Antibody Fv design against a DUF4871 domain-containing protein

A lysine ringed by the antibody's heavy chain loops is the landmark of this site, which spans several strands and adjoining loops of a DUF4871 domain-containing protein from unclassified Bacillaceae.

Target sequence: MNIKWTSISLLFILAVSLLYGCSGEESWKPSETFTHDHLTLYGVEGTFGMVKVNGEADEPAFPVGQGRQYDLFFLGDSKEFGGATYTMMATHQGTEEAVQLYEGEIANNRSGAKLFLDEAGLWKISVTVDERPFASFIVEVDEK

Starting Fv: VH: QVQLVQSGAEVKKPGSSVKVSCKASGYIFKYHDLHWVRQAPGQGLEWIGYIDPEDGDAEYNQKFKDKATITADESTNTAYMELSSLRSEDTAVYYCARWDSGDDYWGQGTLVTVSS VL: DIQMTQSPSTLSASVGDRVTITCSASSSINFAHWYQQKPGKAPKLLIYTTTYLASGVPARFSGSGSGTEFTLTISSLQPDDFATYYCHQYHYDPNTFGQGTKVEVK

Modelled complex:
């Protein structure tokens, strides 16, 4: 009697489909901003923040297709930041290939970076400090 | 060491043009905008504009839009500013500069003197 | 355009004095930067992002402010501090500088 086997197989297929659909594949949302020294920063509170410091009034914080200058804040209380290097990588939603946005050195727990993002939509920015993961967050890149 | 080295002083007649160079070294040229600032004798600092060396896009203070042309050559790490239709009011020291969070770098300045 | 207006234009002071220079923006900005310039030299960054000291700047320099009002303070003036000071904003194009404040010997 094969009916019981086929019923069990269909239940397994449905259960797998439901688990697959419940995986949170659409979990990408812009990360919450936070306040630091009266500034609104993009990043990970207590760890890393960034803010655009040039451009036109009323343009998005992350405009597509234009290089913009950002002030960077390294927010941990660690001496490892003095003279440390960092790399900023970004991945557009729906791709696996990360691109390098910038690399530089940290001085006084700060740095500046010129970033260029060539597609609108959600991007995951990943920051490493001395080749160690440091912060990861999602920003929305918009047309002006 | 980051350095910005500008071309030497120029004496020009009214109506002529001048091209000032700014050669960058000690950093990745395309990662930073380069700005031009002028200072007339006894006067304050006045922003002219900047260039993004990666794509050659320049932005200008509206006051200088018909006066200055800013370009960059990524292959030589050199930015240029050309001033056209020179007048005596254009007599100034012209600086190239790069400013990051926490650090700034300025060229030594180029004196352009416009006199007959 | 964001106009940056410094006060005073000239300040006479003695070594040891507390010196305060203000910068008013014509509309709200997120932060201001401060530069020192000596005759015949390029400007040099002192304070960035309103409150942070640039590399190698002595702790007697400090900055404060928000919105439209920003202040540079020298807690105890030293002989090396007689110079002209400029505030700067580059958050909005065009970049603008204050007109300068000359700190000179009394």
């Amino acid at each position: 009697m094969n009916i019981k086997w086929t019923s069990i197989s269909l239940l397994f297929i449905l259960a797998v489909s439901l688990l697959y659909g419940c995986s949170g594949e659409e979990s990408w949302k812009p990360s919450e901003t936070f306040t630091h020294d009266h500034l609104t920063l993009y990043g990970v509170e207590g760890t890393f923040g960034m803010v655009k410091v040039n451009g036109e009034a009323d343009e998005p914080a992350f405009p597509v297709g234009q290089g913009r200058q950002y002030d960077l804040f390294f927010l941990g209380d660690s001496k490892e930041f003095g003279g440390a290097t960092y790399t900023m990588m970004a991945t557009h939603q729906g791709t696996e290939e990360a691109v390098q946005l910038y690399e530089g050195e940290i001085a006084n727990n700060r740095s500046g970076a010129k970033l260029f993002l060539d597609e609108a939509g959600l991007w995951k920015i990943s920051v490493t400090v001395d080749e160690r993961p440091f912060a990861s967050f999602i920003v929305e890149v918009d047309e002006k | 060491q980051v350095q910005l080295v500008q071309s030497g002083a120029e004496v020009k007649k009214p109506g002529s043009s001048v091209k000032v160079s700014c050669k960058a070294s000690g950093y990745i040229f395309k990662y930073h905008d380069l700005h031009w600032v002028r200072q007339a004798p006894g006067q304050g600092l006045e922003w002219i504009g900047y260039i993004d060396p990666e794509d050659g896009d320049a932005e200008y203070n509206q006051k200088f839009k018909d006066k200055a042309t800013i370009t960059a050559d990524e292959s030589t790490n050199t930015a240029y500013m050309e001033l056209s239709s020179l007048r005596s009011e254009d007599t100034a020291v012209y600086y190239c500069a790069r400013w990051d969070s926490g650090d700034d770098y300025w060229g030594q300045g180029t004196l352009v003197t416009v006199s007959s | 355009d964001i106009q940056m207006t410094q006060s005073p234009s000239t300040l006479s002071a003695s070594v040891g004095d507390r010196v305060t220079i203000t910068c008013s923006a014509s509309s709200s900005i997120n932060f201001a930067h401060w530069y020192q310039q000596k005759p015949g030299k390029a400007p040099k960054l002192l304070i960035y992002t309103t409150t942070y000291l640039a590399s190698g700047v002595p702790a007697r320099f400090s900055g404060s402010g928000s919105g439209t009002e920003f202040t540079l303070t020298i807690s105890s003036l030293q002989p090396d501090d007689f110079a002209t000071y400029y505030c700067h904003q580059y958050h909005y194009d065009p970049n603008t500088f204050g007109q300068g404040t000359k700190v000179e010997v009394k």

Every structure here is modeled, and every verdict on binding is a prediction drawn from those models, not a measurement. Numbering runs sequentially along each chain.

Round 1 combines heavy D103->T with light F31->W/Y48->R/Y90->N. Heavy D103 has no steady contact, while light F31 rests on target L39, V51 and V53, light Y48 on target R110, and light Y90 on target V53. Predicted affinity decreases sharply, and the starting Fv remains the working design. No reliable pose emerges. Disturbing several aromatic contacts may be costly, but no single mutation can be blamed.

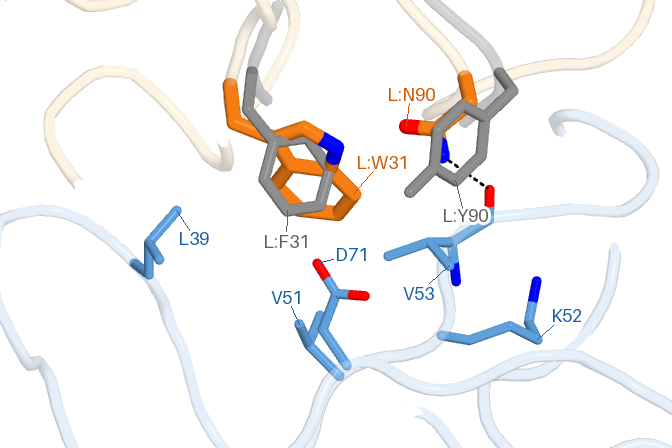
Light F31->W/Y90->N beside target L39, V51 and V53, with old side chains gray, new ones orange and target residues blue. The close-ups each come from a single predicted structure, whose polar contacts are dashed; the text goes by what most predictions agree on, which may be fewer bonds.

Round 2 tries light H91->I, replacing a histidine that lies against target V53 and shares a backbone hydrogen bond with it. The mutation ranks worse and is dropped. The pose is too uncertain to show why.

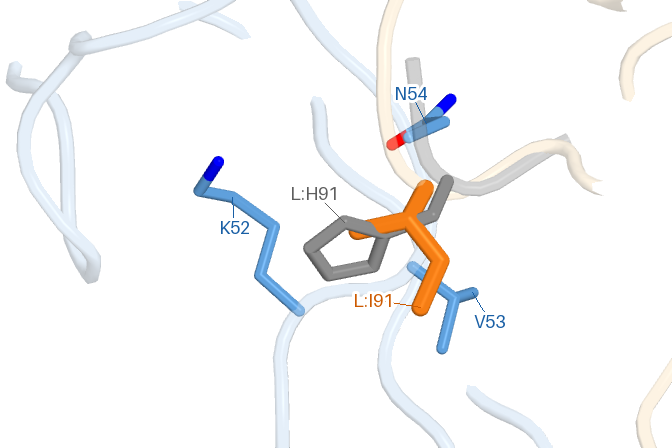
Light H91->I near target K52, V53 and N54.

In round 3, heavy S101->T alters a serine that touches target D71 and hydrogen-bonds to target R110. It is predicted to be neutral, so serine stays. Threonine bonds to target D71 and touches both residues, suggesting that either small hydroxyl side chain fits.

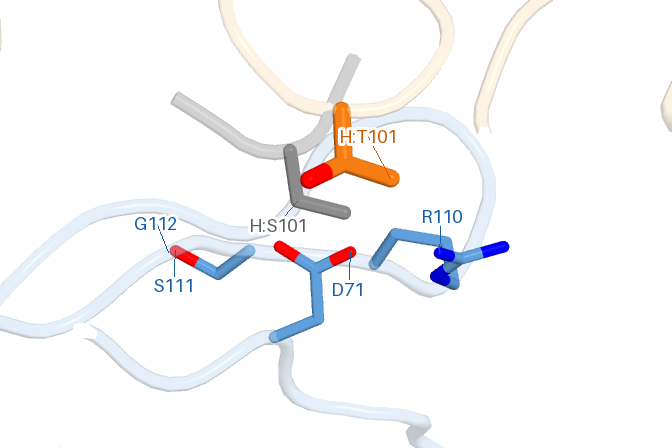
Heavy S101->T among target D71, R110 and S111.

Round 4 makes heavy D103->F, at a position without steady target contact. The calculation disfavors it, and it is set aside. Phenylalanine finds no partner either. Heavy W99 and D100 gain contacts, but the light chain loses packing on target V53 and a backbone bond to target G55, so the cost may be indirect.

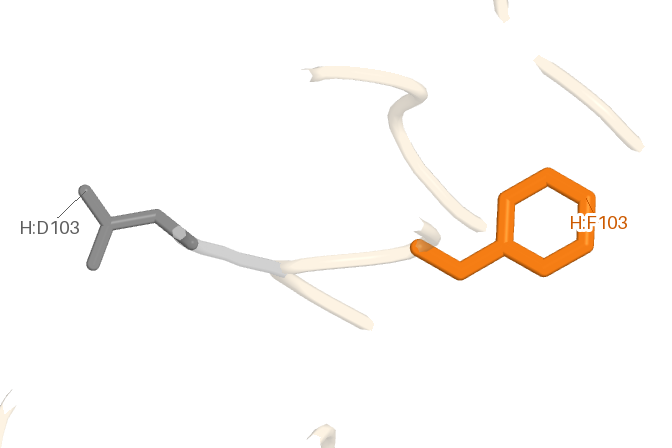
Heavy D103->F, with the old binder laid onto the new pose.

Round 5 introduces light Y90->N/H91->L. Both original residues lean on target V53, and the histidine also bonds to its backbone. The result is a predicted loss, and the pair is discarded. The replacements only graze the target around V53 and N54, and this looser fit probably contributes.

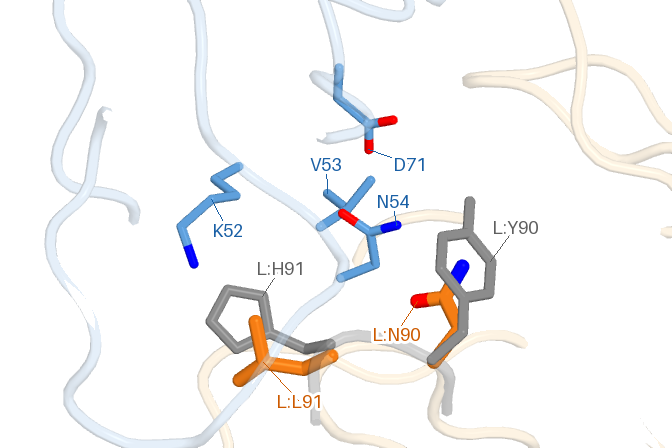
Light Y90->N/H91->L near target K52, V53 and N54.

In round 6, heavy D33->G replaces an aspartate that forms a salt bridge with target K114. Predicted affinity is about unchanged, and aspartate is retained. Glycine makes no lasting contact, but the pose shifts and heavy Y31 reaches target E103 and G104, which may compensate.

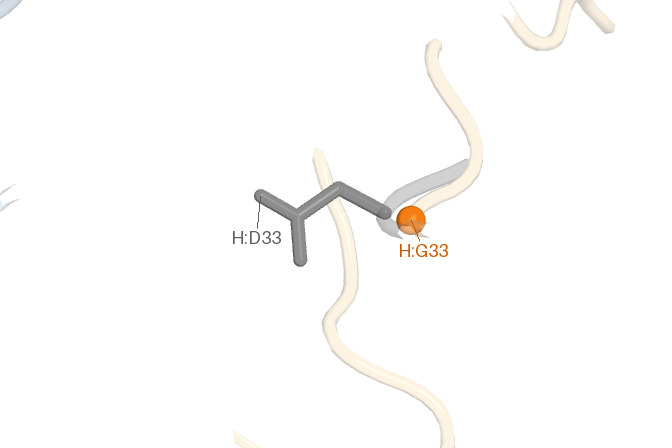
Heavy D33->G, with the old binder superimposed on the new pose.

Round 7 tests heavy K30->T, where the lysine's backbone hydrogen-bonds to target K114. It ranks better and enters the working design. Threonine makes the same bond, so the contacts do not explain the gain, though removing positive charge near target K114 could help.

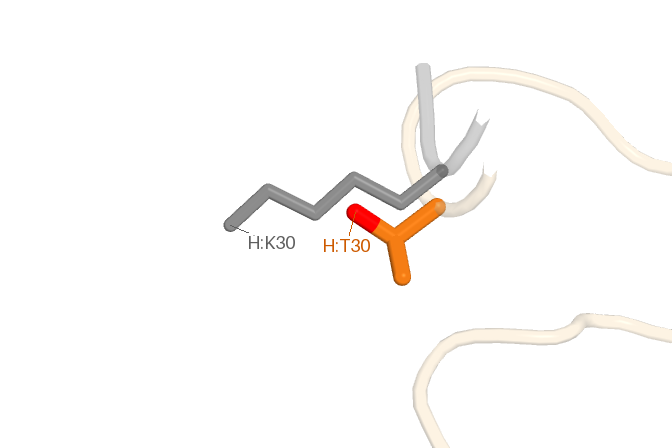
The heavy K30->T mutation in close-up.

Round 8 applies light N30->Q/Y90->N. Light N30 has no steady partner, and light Y90 sits against target V53. The pair is favored by the calculation and carried forward. Light Q30 reaches the backbone of target T40, while light N90 only brushes target V53 and N54. Heavy chain contacts also rearrange, with heavy Y50 now bonding to target N54. Glutamine's extra reach plausibly helps, but neither mutation is tested alone.

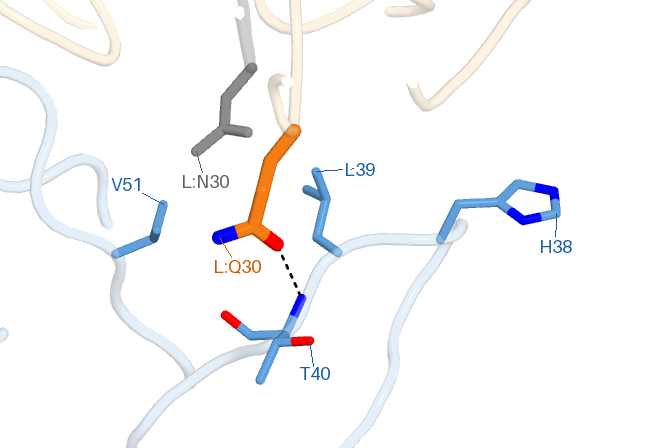
Light N30->Q beside target H38, L39 and T40.

Round 9 joins heavy Y31->G with light Y52->R. Heavy Y31 lies on target Y102 and bonds to it through its own backbone; light Y52 bonds to target D37 and covers target F73 and R110. A large predicted loss follows, and neither is kept. Glycine hardly reaches the target. Arginine bonds to target H36 and pairs with target D37, but sits close to the positive target R110. Lost packing and charge repulsion may both contribute.

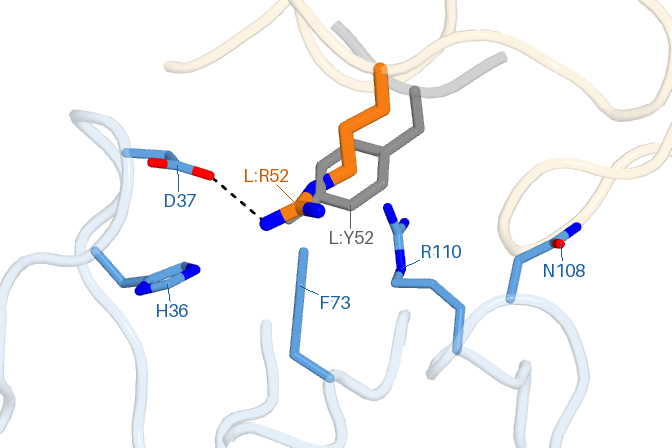
Light Y52->R among target H36, D37, F73 and R110.

Round 10 makes heavy Y31->K, again replacing the tyrosine against target Y102. The ranking barely moves, and the working design stands. Lysine preserves the packing and backbone bond and adds a bond to the backbone of target E103. Its long aliphatic stem can apparently stand in for the ring.

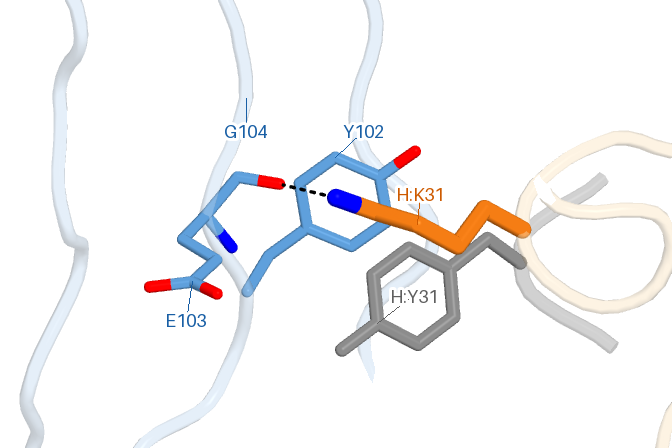
Heavy Y31->K alongside target Y102, E103 and G104.

In round 11, light F31->L replaces the ring spanning target L39, V51 and V53. This is predicted to be deleterious, so phenylalanine stays. Leucine reaches only target L39 and seems too small to cover the hydrophobic patch.

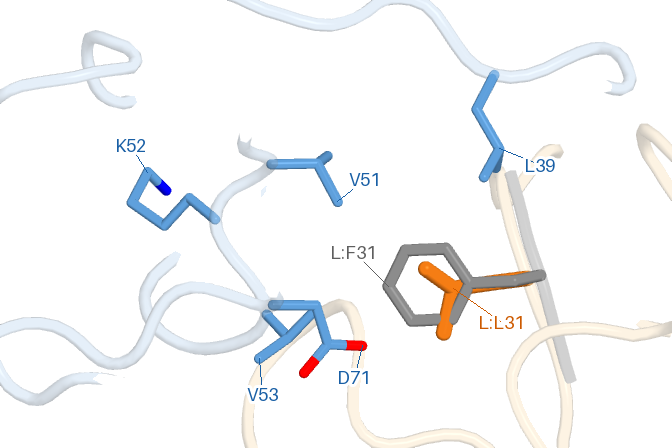
Light F31->L facing target L39, V51 and V53.

Round 12 tries heavy P53->D, where proline just skims target K114. The calculation is indifferent, and proline remains. Aspartate is similarly peripheral and forms no salt bridge, which probably explains why its charge adds nothing.

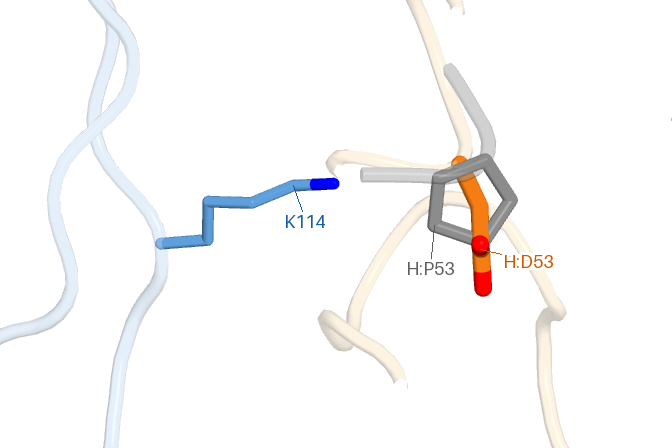
Heavy P53->D near target K114.

Round 13 makes light D93->E. The aspartate touches target G55 and hydrogen-bonds to its backbone through both main chain and side chain. Predicted affinity decreases, and the mutation is dropped. Glutamate keeps the main-chain bond and lies against target N54. Neighboring light residues gain backbone bonds to target N54, while heavy T30 loses target K114 and light Y52 loses target F73. The longer acid may sit poorly near target E56.

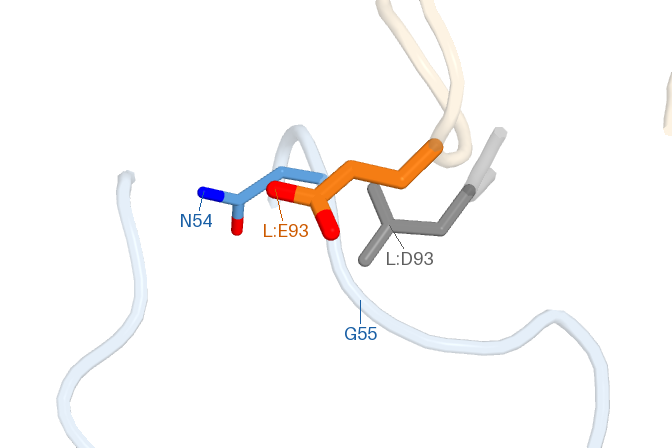
Light D93->E beside target N54 and G55.

Round 14 replaces the same aspartate on target G55 with light D93->L. This brings a predicted gain and joins the working design. Like glutamate, leucine rests on target N54 and keeps the backbone bond to target G55, and again light N90 bonds to target N54 while heavy T30 loses target K114. With such similar contacts, the likely difference is charge: leucine packs without bringing an acid to the loop bearing target E56.

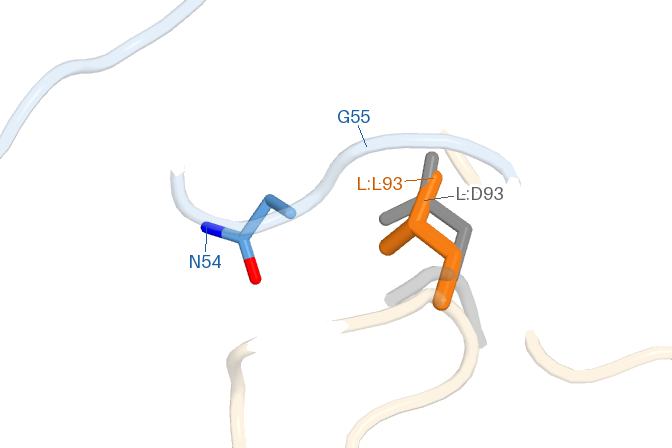
Light D93->L beside target N54 and G55.

Round 15 combines heavy Y31->K/D52->Y/E54->G with light H91->K. Beforehand, the heavy Y31 backbone bonds to target Y102, heavy D52 touches and salt-bridges target K114, heavy E54 has no steady partner, and light H91 bonds to the backbone of target K52. Predicted affinity increases, and all four are adopted. Heavy K31 repeats its round 10 contacts. Heavy Y52 lies against target K114, which keeps its salt bridge to heavy D33 and gains a bond from heavy Y50. Light K91 retains the bond to target K52 and adds backbone bonds with target N54 and G55. Closer backbone pairing and a better enclosed target lysine may both help, but the credit cannot be divided.

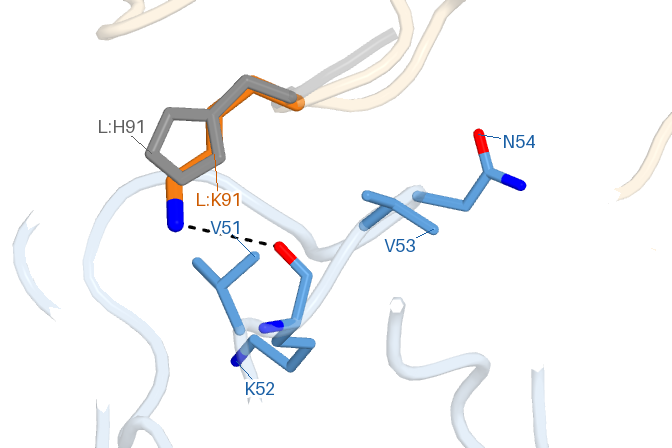
Light H91->K along target V51, K52, V53 and N54.

The round 15 design is the best overall, ranking far better than the start with a confidently modeled interface. It carries heavy K30->T/Y31->K/D52->Y/E54->G and light N30->Q/Y90->N/H91->K/D93->L.

Final Fv: VH: QVQLVQSGAEVKKPGSSVKVSCKASGYIFTKHDLHWVRQAPGQGLEWIGYIYPGDGDAEYNQKFKDKATITADESTNTAYMELSSLRSEDTAVYYCARWDSGDDYWGQGTLVTVSS VL: DIQMTQSPSTLSASVGDRVTITCSASSSIQFAHWYQQKPGKAPKLLIYTTTYLASGVPARFSGSGSGTEFTLTISSLQPDDFATYYCHQNKYLPNTFGQGTKVEVK

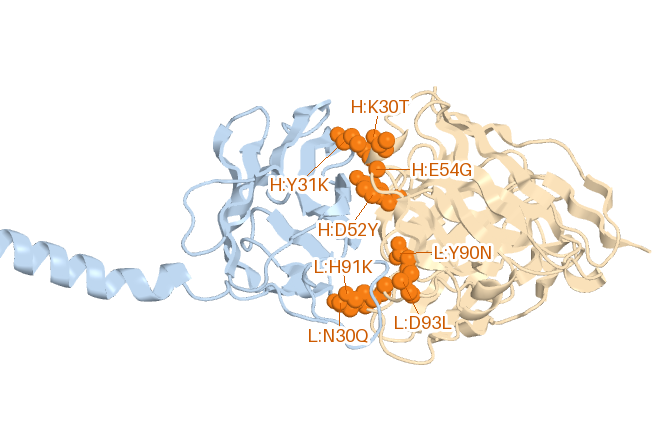
The final complex, with the target pale blue, the binder pale orange and side chains that differ from the start as orange spheres.

The predictions favor a light chain that covers target L39, V51 and V53 with phenylalanine at position 31 and pairs its backbone with target N54 and G55 through positions 90, 91 and 93. Leucine is preferred to either acid at light 93. Glutamine at light 30, asparagine at light 90 and lysine at light 91 are supported only in combinations, as is keeping light Y48 and Y52 near target R110 and D37.

On the heavy chain, the models favor threonine over lysine at 30, accept tyrosine or lysine at 31 against target Y102, and accept serine or threonine at 101 between target D71 and R110. The best-ranked arrangement surrounds target K114 with heavy D33, Y50 and Y52, though no individual salt bridge to it appears essential. The predictions argue against leucine at light 31, isoleucine and possibly leucine at light 91, phenylalanine at heavy 103, and glycine at heavy 31 combined with arginine at light 52.